# Designing a minibinder for a Coccidioides inhibitor I9 domain

The binder covers a surface made mostly of β-strands on the inhibitor I9 domain of subtilisin-like protease CPC735_047380 from Coccidioides posadasii. Its third strand pairs with the target's C-terminal strand, while its first helix lies across a largely aromatic patch.

Target sequence: SYVVVMNDGLSGLDFESHVKSMAKVQKANALKRDFDNTADGVKFKYNINGWQAYSGKFDNKTIQSILDDPRVNYIEPQRTFR

Starting 88-residue minibinder: GKRFINLTALLEPNPGTDTATLRFLIEERKEDDPEPEYTYWRIIVPLDLEIAEQIVRAMAAPYGATPTISRAEDGNPLFTANVVVDDD

Predicted complex (target, then binder):
């Protein structure tokens, strides 16, 4: 899983447009691997006093698409260990 | 079976900036498994306790957790919660 943190100053419309675009990219990539897969990857969205971020499960192709968007500040992977 | 979830978040100011690093750790232990699993991530947030608290509450909500605020040994804000989830 990943947390995607947006640049400061994005409008709500720009944020929602980005998230929707990446959900479509992830869904398309997932369908190419598994015809029955309809997951769009996005789990939670955050918009707290201008801090905008979202979390989800994204494959490497989708992550590259997210990183290509200049409105994205950075991506933080979830780290799991025992 | 039951799952025991311990949520901890620490807000560390970044010197010379108006931001802080929020470190978020979840420890999950299943009733039949003595070895816990840890999930960790960190994010950069505004240096504002009200905003940081809202972010922590939003990240904790999917686990059913309501964090309480205290202070770590170094004085930094510390958020903690303990939750028992019964999945079966």

All structures and binding changes here are computed, and none has been checked by experiment. Each round mutates the template, meaning the best binder so far.

## Round 1

Binder D33 forms a salt bridge with target R82, while helix residues A58 and P62 touch target Y46 and F44, respectively. What does D33W+A58D+P62M do?

Prediction: Predicted affinity falls sharply, and the binder cannot be placed reliably. Losing the salt bridge and pressing a charge against an aromatic ring may both contribute.

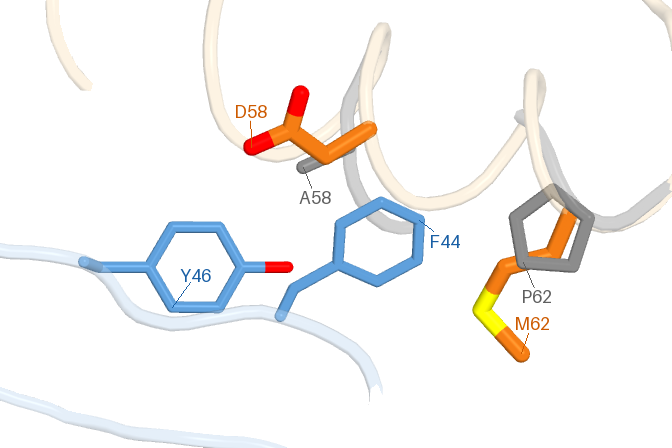
A58D and P62M near target F44 and Y46, with the old binder overlaid on the new pose (old side chains gray, new orange, target blue). The close-ups each come from a single predicted structure, whose polar contacts are dashed; the discussion ignores those that don't recur across predictions.

## Round 2

Binder E35 makes a backbone hydrogen bond to target R82, T39 touches target Q78, and I51 meets target N49. How does E35N+T39E+I51Q fare?

Prediction: Predicted binding is reduced. No dependable arrangement emerges, so contacts cannot explain the loss.

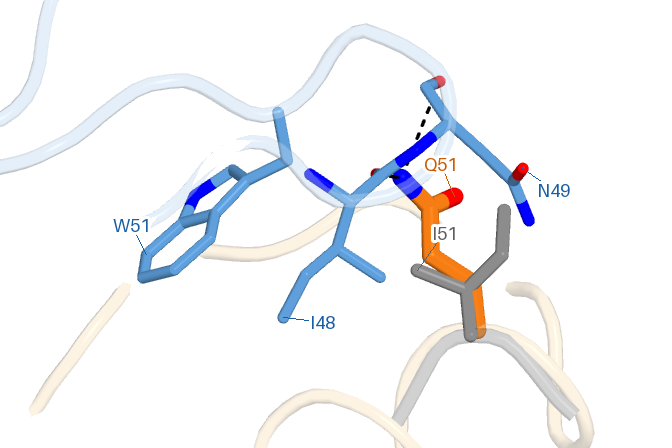
I51Q beside target I48, N49 and W51.

## Round 3

Binder Y38 pairs backbones with target F81 and rests against it. On the helix, I55 touches target I48 and W51, and P62 target F44. What follows from Y38E+I55M+P62V?

Prediction: Predicted affinity decreases greatly, leaving the binding geometry uncertain. Losing the aromatic ring beside target F81 is one plausible cause.

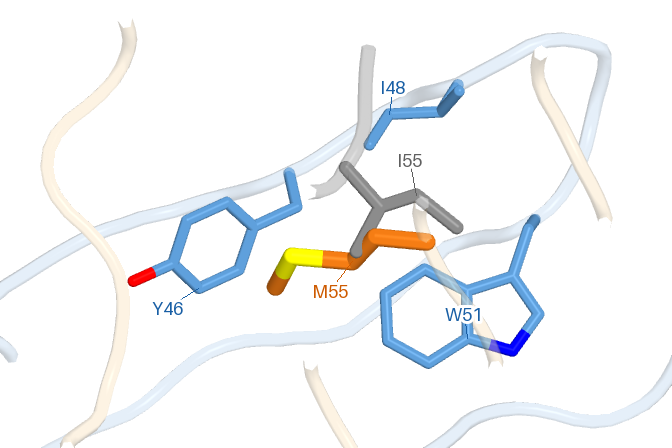
I55M with target Y46, I48 and W51.

## Round 4

Binder Y40 pairs backbones with target R79, and M59 touches target Y46. Binder I44 makes backbone hydrogen bonds to target W51 and Y74 and leans on the latter. What does Y40N+I44L+M59W do?

Prediction: Predicted binding is slightly improved, and this becomes the template. N40 keeps the pairing, L44 retains only target Y74, and W59 just grazes target Y46. Binder T39 gains a hydrogen bond to target T80, while W41 and the R42 backbone engage target E76. Better strand pairing may outweigh the weakened helix contact.

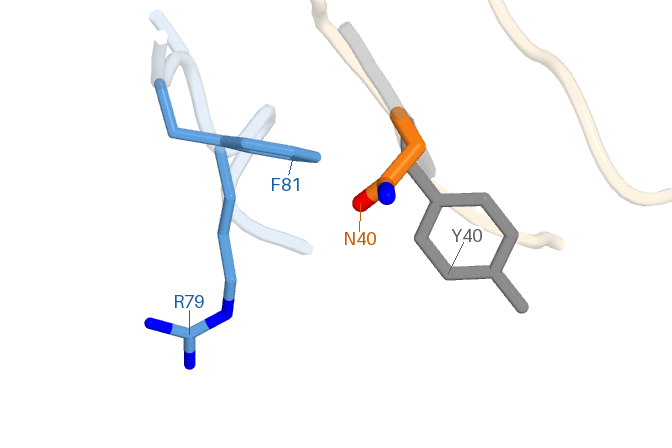
Y40N beside target R79 and F81.

## Round 5

Binder N40 pairs with target R79, while L44 touches target Y74 and bonds to it through the backbone. What is the effect of N40Y+L44T?

Prediction: The pair is predicted to be harmful. Without a trustworthy model of the complex, neither mutation can be singled out.

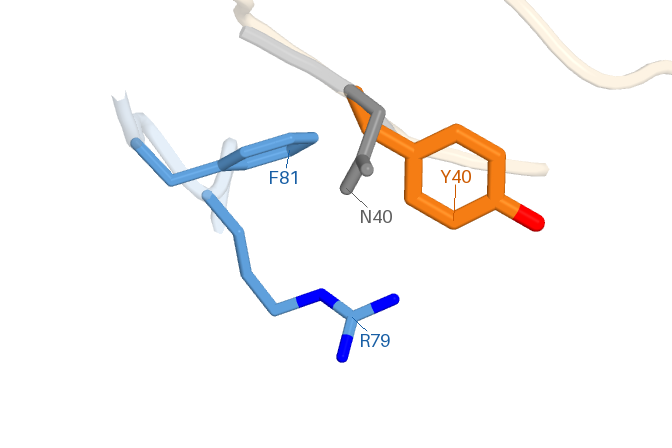
N40Y next to target R79 and F81.

## Round 6

Binder E37 lies against target T80 and R82, W41 against target V3, E76 and Q78, and I55 against target I48 and W51. How does E37K+W41R+I55M compare?

Prediction: Predicted affinity falls. The binder sits differently, with M55 also reaching target Y46 but K37 and R41 holding no lasting contacts. Added positive charge may suit the arginine-bearing target strand poorly.

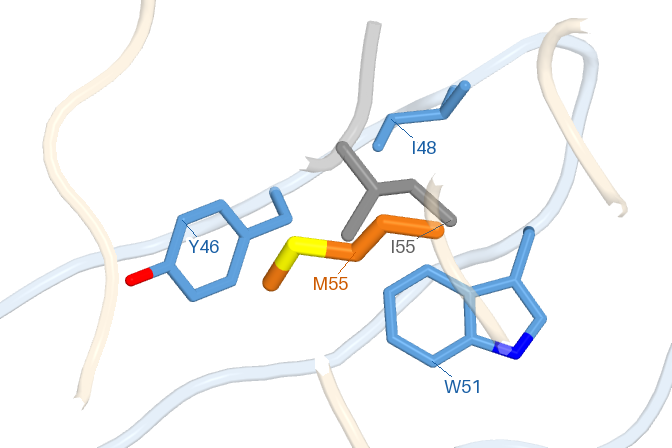
I55M among target Y46, I48 and W51.

## Round 7

Binder loop residue D33 pairs its charge with target R82, and helix residue I51 touches target N49. What happens with D33E+I51Y?

Prediction: Predicted binding is reduced, and the binder's placement is doubtful. Both side chains grow, so size could be the problem.

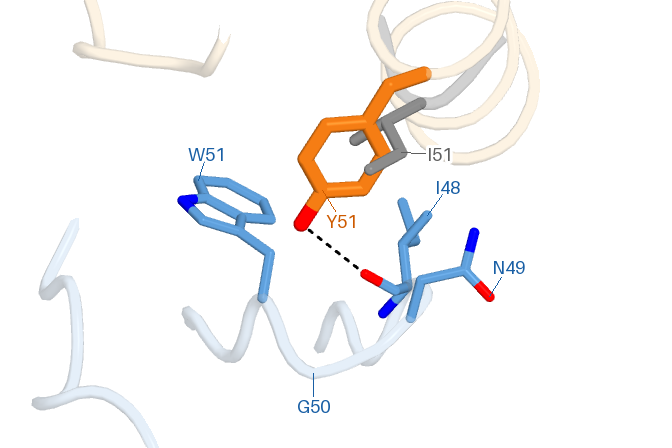
I51Y near target I48, N49, G50 and W51.

## Round 8

Binder L44 contacts target Y74 through packing and a backbone hydrogen bond, while W59 only brushes target Y46. What does L44T+W59M bring?

Prediction: Predicted affinity rises substantially, giving a new template. T44 makes backbone hydrogen bonds to target W51 and Y74, and M59 nestles against target V3 and Y46. Binder W41 loses target V3, and Q54 its hydrogen bond to target N49. Flexible methionine probably fits better than tryptophan, and threonine suits strands, although L44T also featured in round 5's loss.

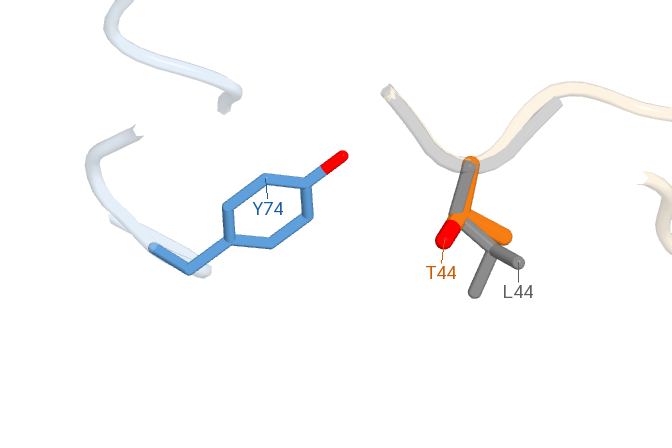
L44T beside target Y74.

## Round 9

Binder Y38 pairs with target F81, T39 touches target Q78 and hydrogen-bonds to target T80, and M59 meets target V3 and Y46. How does Y38F+T39Q+M59F fare?

Prediction: Predicted binding is essentially unchanged, and the template stays. F38 keeps its contacts, suggesting the hydroxyl is dispensable. Q39 loses the hydrogen bond, and F59 reaches target W51 as binder V45 leaves it. New contacts from binder N40 to target F81 and binder Q54 to target N49 may offset the losses.

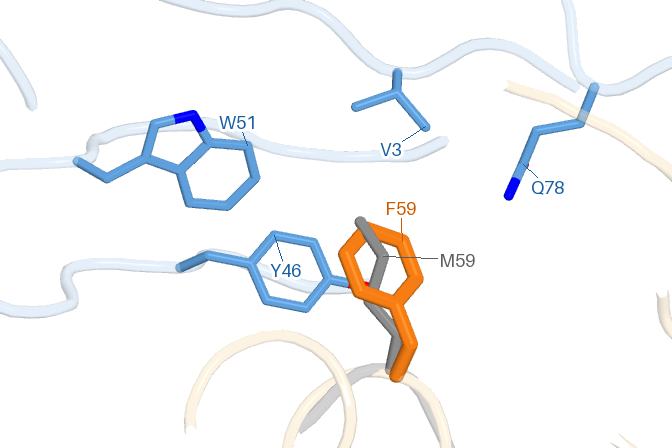
M59F among target V3, Y46, W51 and Q78.

## Round 10

Binder E35 has a backbone hydrogen bond to target R82, Y38 lies along target F81, and I43 rests on target W51. What does E35Y+Y38V+I43Y do?

Prediction: The combination is predicted to be very harmful, and yields no reliable complex. Valine may cover target F81 poorly, and tyrosine may crowd target W51.

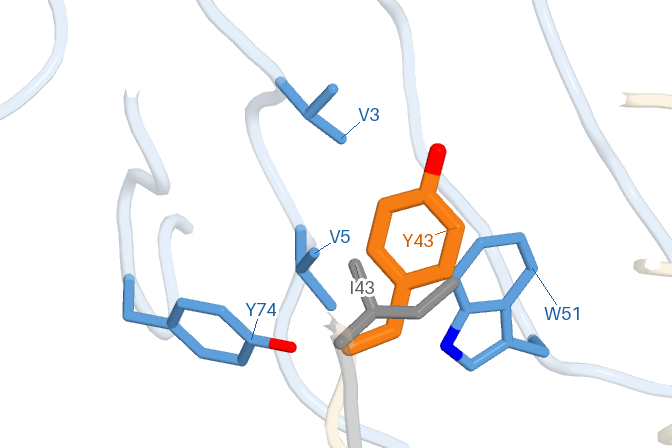
I43Y with target V3, V5, W51 and Y74.

## Round 11

On the binder helix, Q54 touches target I48, and M59 target V3 and Y46. What follows from Q54E+M59I?

Prediction: Predicted affinity falls steeply. E54 gains a hydrogen bond to target N49 and binder A58 reaches target I48, but I59 misses target V3, and binder T44 and V45 lose target W51. Branched isoleucine may lack the reach of methionine or phenylalanine, though the new charge could also matter.

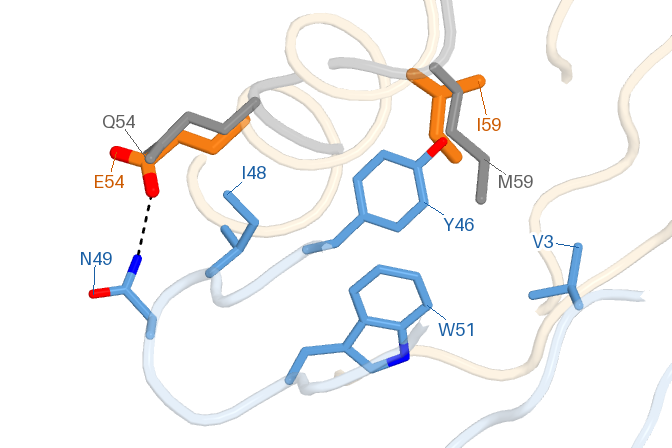
Q54E and M59I near target V3, Y46, I48, N49 and W51.

## Round 12

In the binder strand, Y38 lies against target F81, and R42 makes a backbone hydrogen bond to target E76. What happens with Y38R+R42D?

Prediction: Predicted binding is greatly reduced, with no convincing placement. Position 38 again loses its ring, and aspartate, a poor strand former, may weaken the pairing.

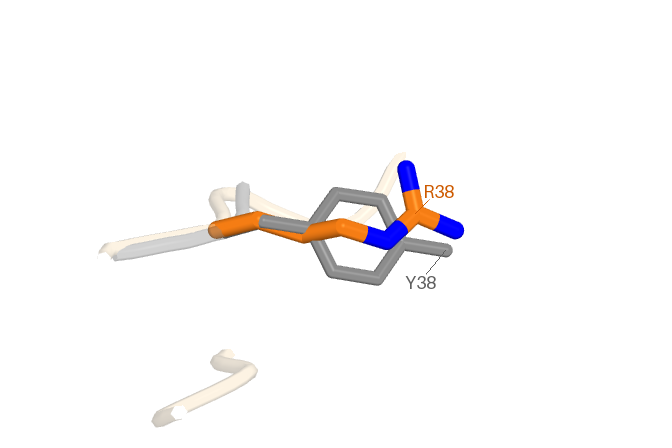
Y38R, with the old binder overlaid on the new pose.

## Round 13

Binder P36 only skims target F81 and R82, while A60 in the helix and A72 in the fourth strand have no persistent target contact. How does P36E+A60F+A72P compare?

Prediction: Predicted affinity decreases. The new residues add no contacts, and binder E35, V45 and M59 lose links to target R82, W51 and V3, respectively. The cause may be indirect, such as proline distorting a strand.

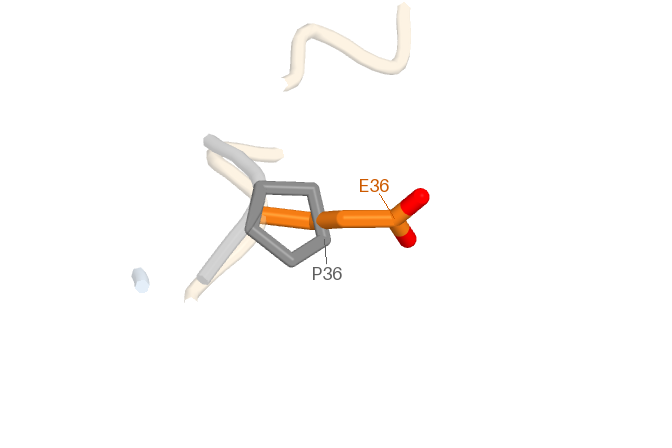
P36E on the binder.

## Round 14

Binder helix residues I51 and P62 touch target N49 and F44, respectively. What is the effect of I51V+P62E?

Prediction: Predicted affinity increases slightly, and both mutations join the template. Each residue keeps its partner, so contacts do not explain the gain. Replacing proline might relax the helix.

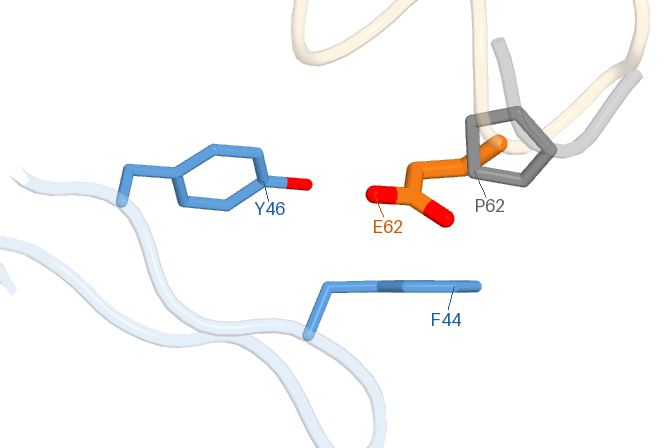
P62E beside target F44 and Y46.

## Round 15

Binder V51 meets target N49, and I55 sits against target I48 and W51. What does V51W+I55Q do?

Prediction: Predicted binding is much reduced, and the complex is poorly defined. Bulk at binder position 51 or a polar amide against the hydrophobic patch could be responsible.

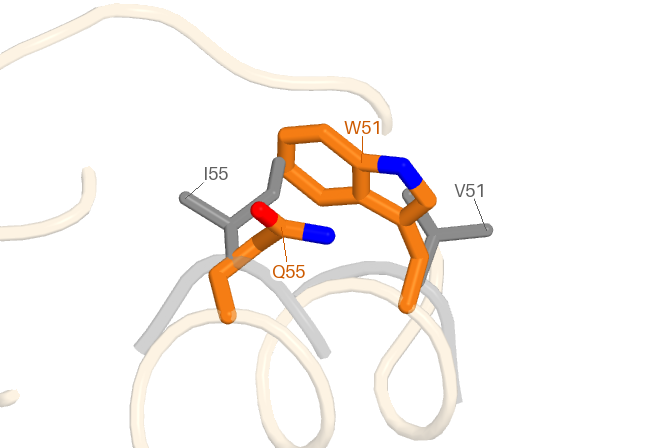
V51W and I55Q, with the old binder superimposed on the new pose.

## Round 16

Binder T44 makes backbone hydrogen bonds to target W51 and Y74, and Q54 touches target I48. How does T44I+Q54L fare?

Prediction: The pair is predicted to be harmless but offers no clear gain, so the template stays. Both positions keep their contacts, plausibly because isoleucine shares threonine's branched shape and leucine suits target I48. Binder E35 gains a salt bridge to target R82 as E37 leaves that residue, and binder E62 reaches target Y46.

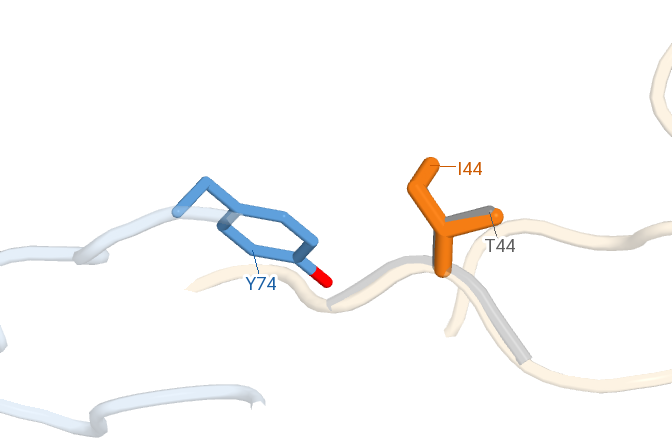
T44I next to target Y74.

## What this target wants

The best design comes from round 14 and carries Y40N+I44T+I51V+P62E. Its predicted binding is greatly improved over the start, and its interface is modelled with confidence.

Final sequence: GKRFINLTALLEPNPGTDTATLRFLIEERKEDDPEPEYTNWRITVPLDLEVAEQIVRAMAAEYGATPTISRAEDGNPLFTANVVVDDD

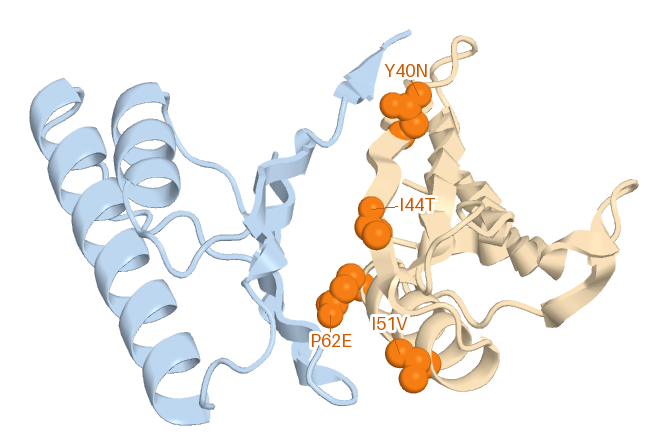
The final complex, with the target pale blue, the binder pale orange and side chains that differ from the start as orange spheres.

The predictions favor a binder strand, positions 37 to 45, with backbone hydrogen bonds to target W51, Y74, E76, R79 and F81, and acidic residues near target R82. Along that strand, they favor tyrosine or phenylalanine at 38, asparagine at 40, tryptophan at 41, isoleucine at 43, and threonine or isoleucine at 44.

On the binder helix, they favor compact side chains at V51, I55 and A58, facing target Y46, I48, N49 and W51. Methionine or phenylalanine at 59 reaches target V3, and glutamate is accepted at 62.

Predicted binding suffers in designs that remove the ring at binder position 38, add positive charge at 37 and 41, put large aromatics at 43 or 51, or make 55 or 58 polar. Because mutations always come in groups, each of these preferences remains an inference.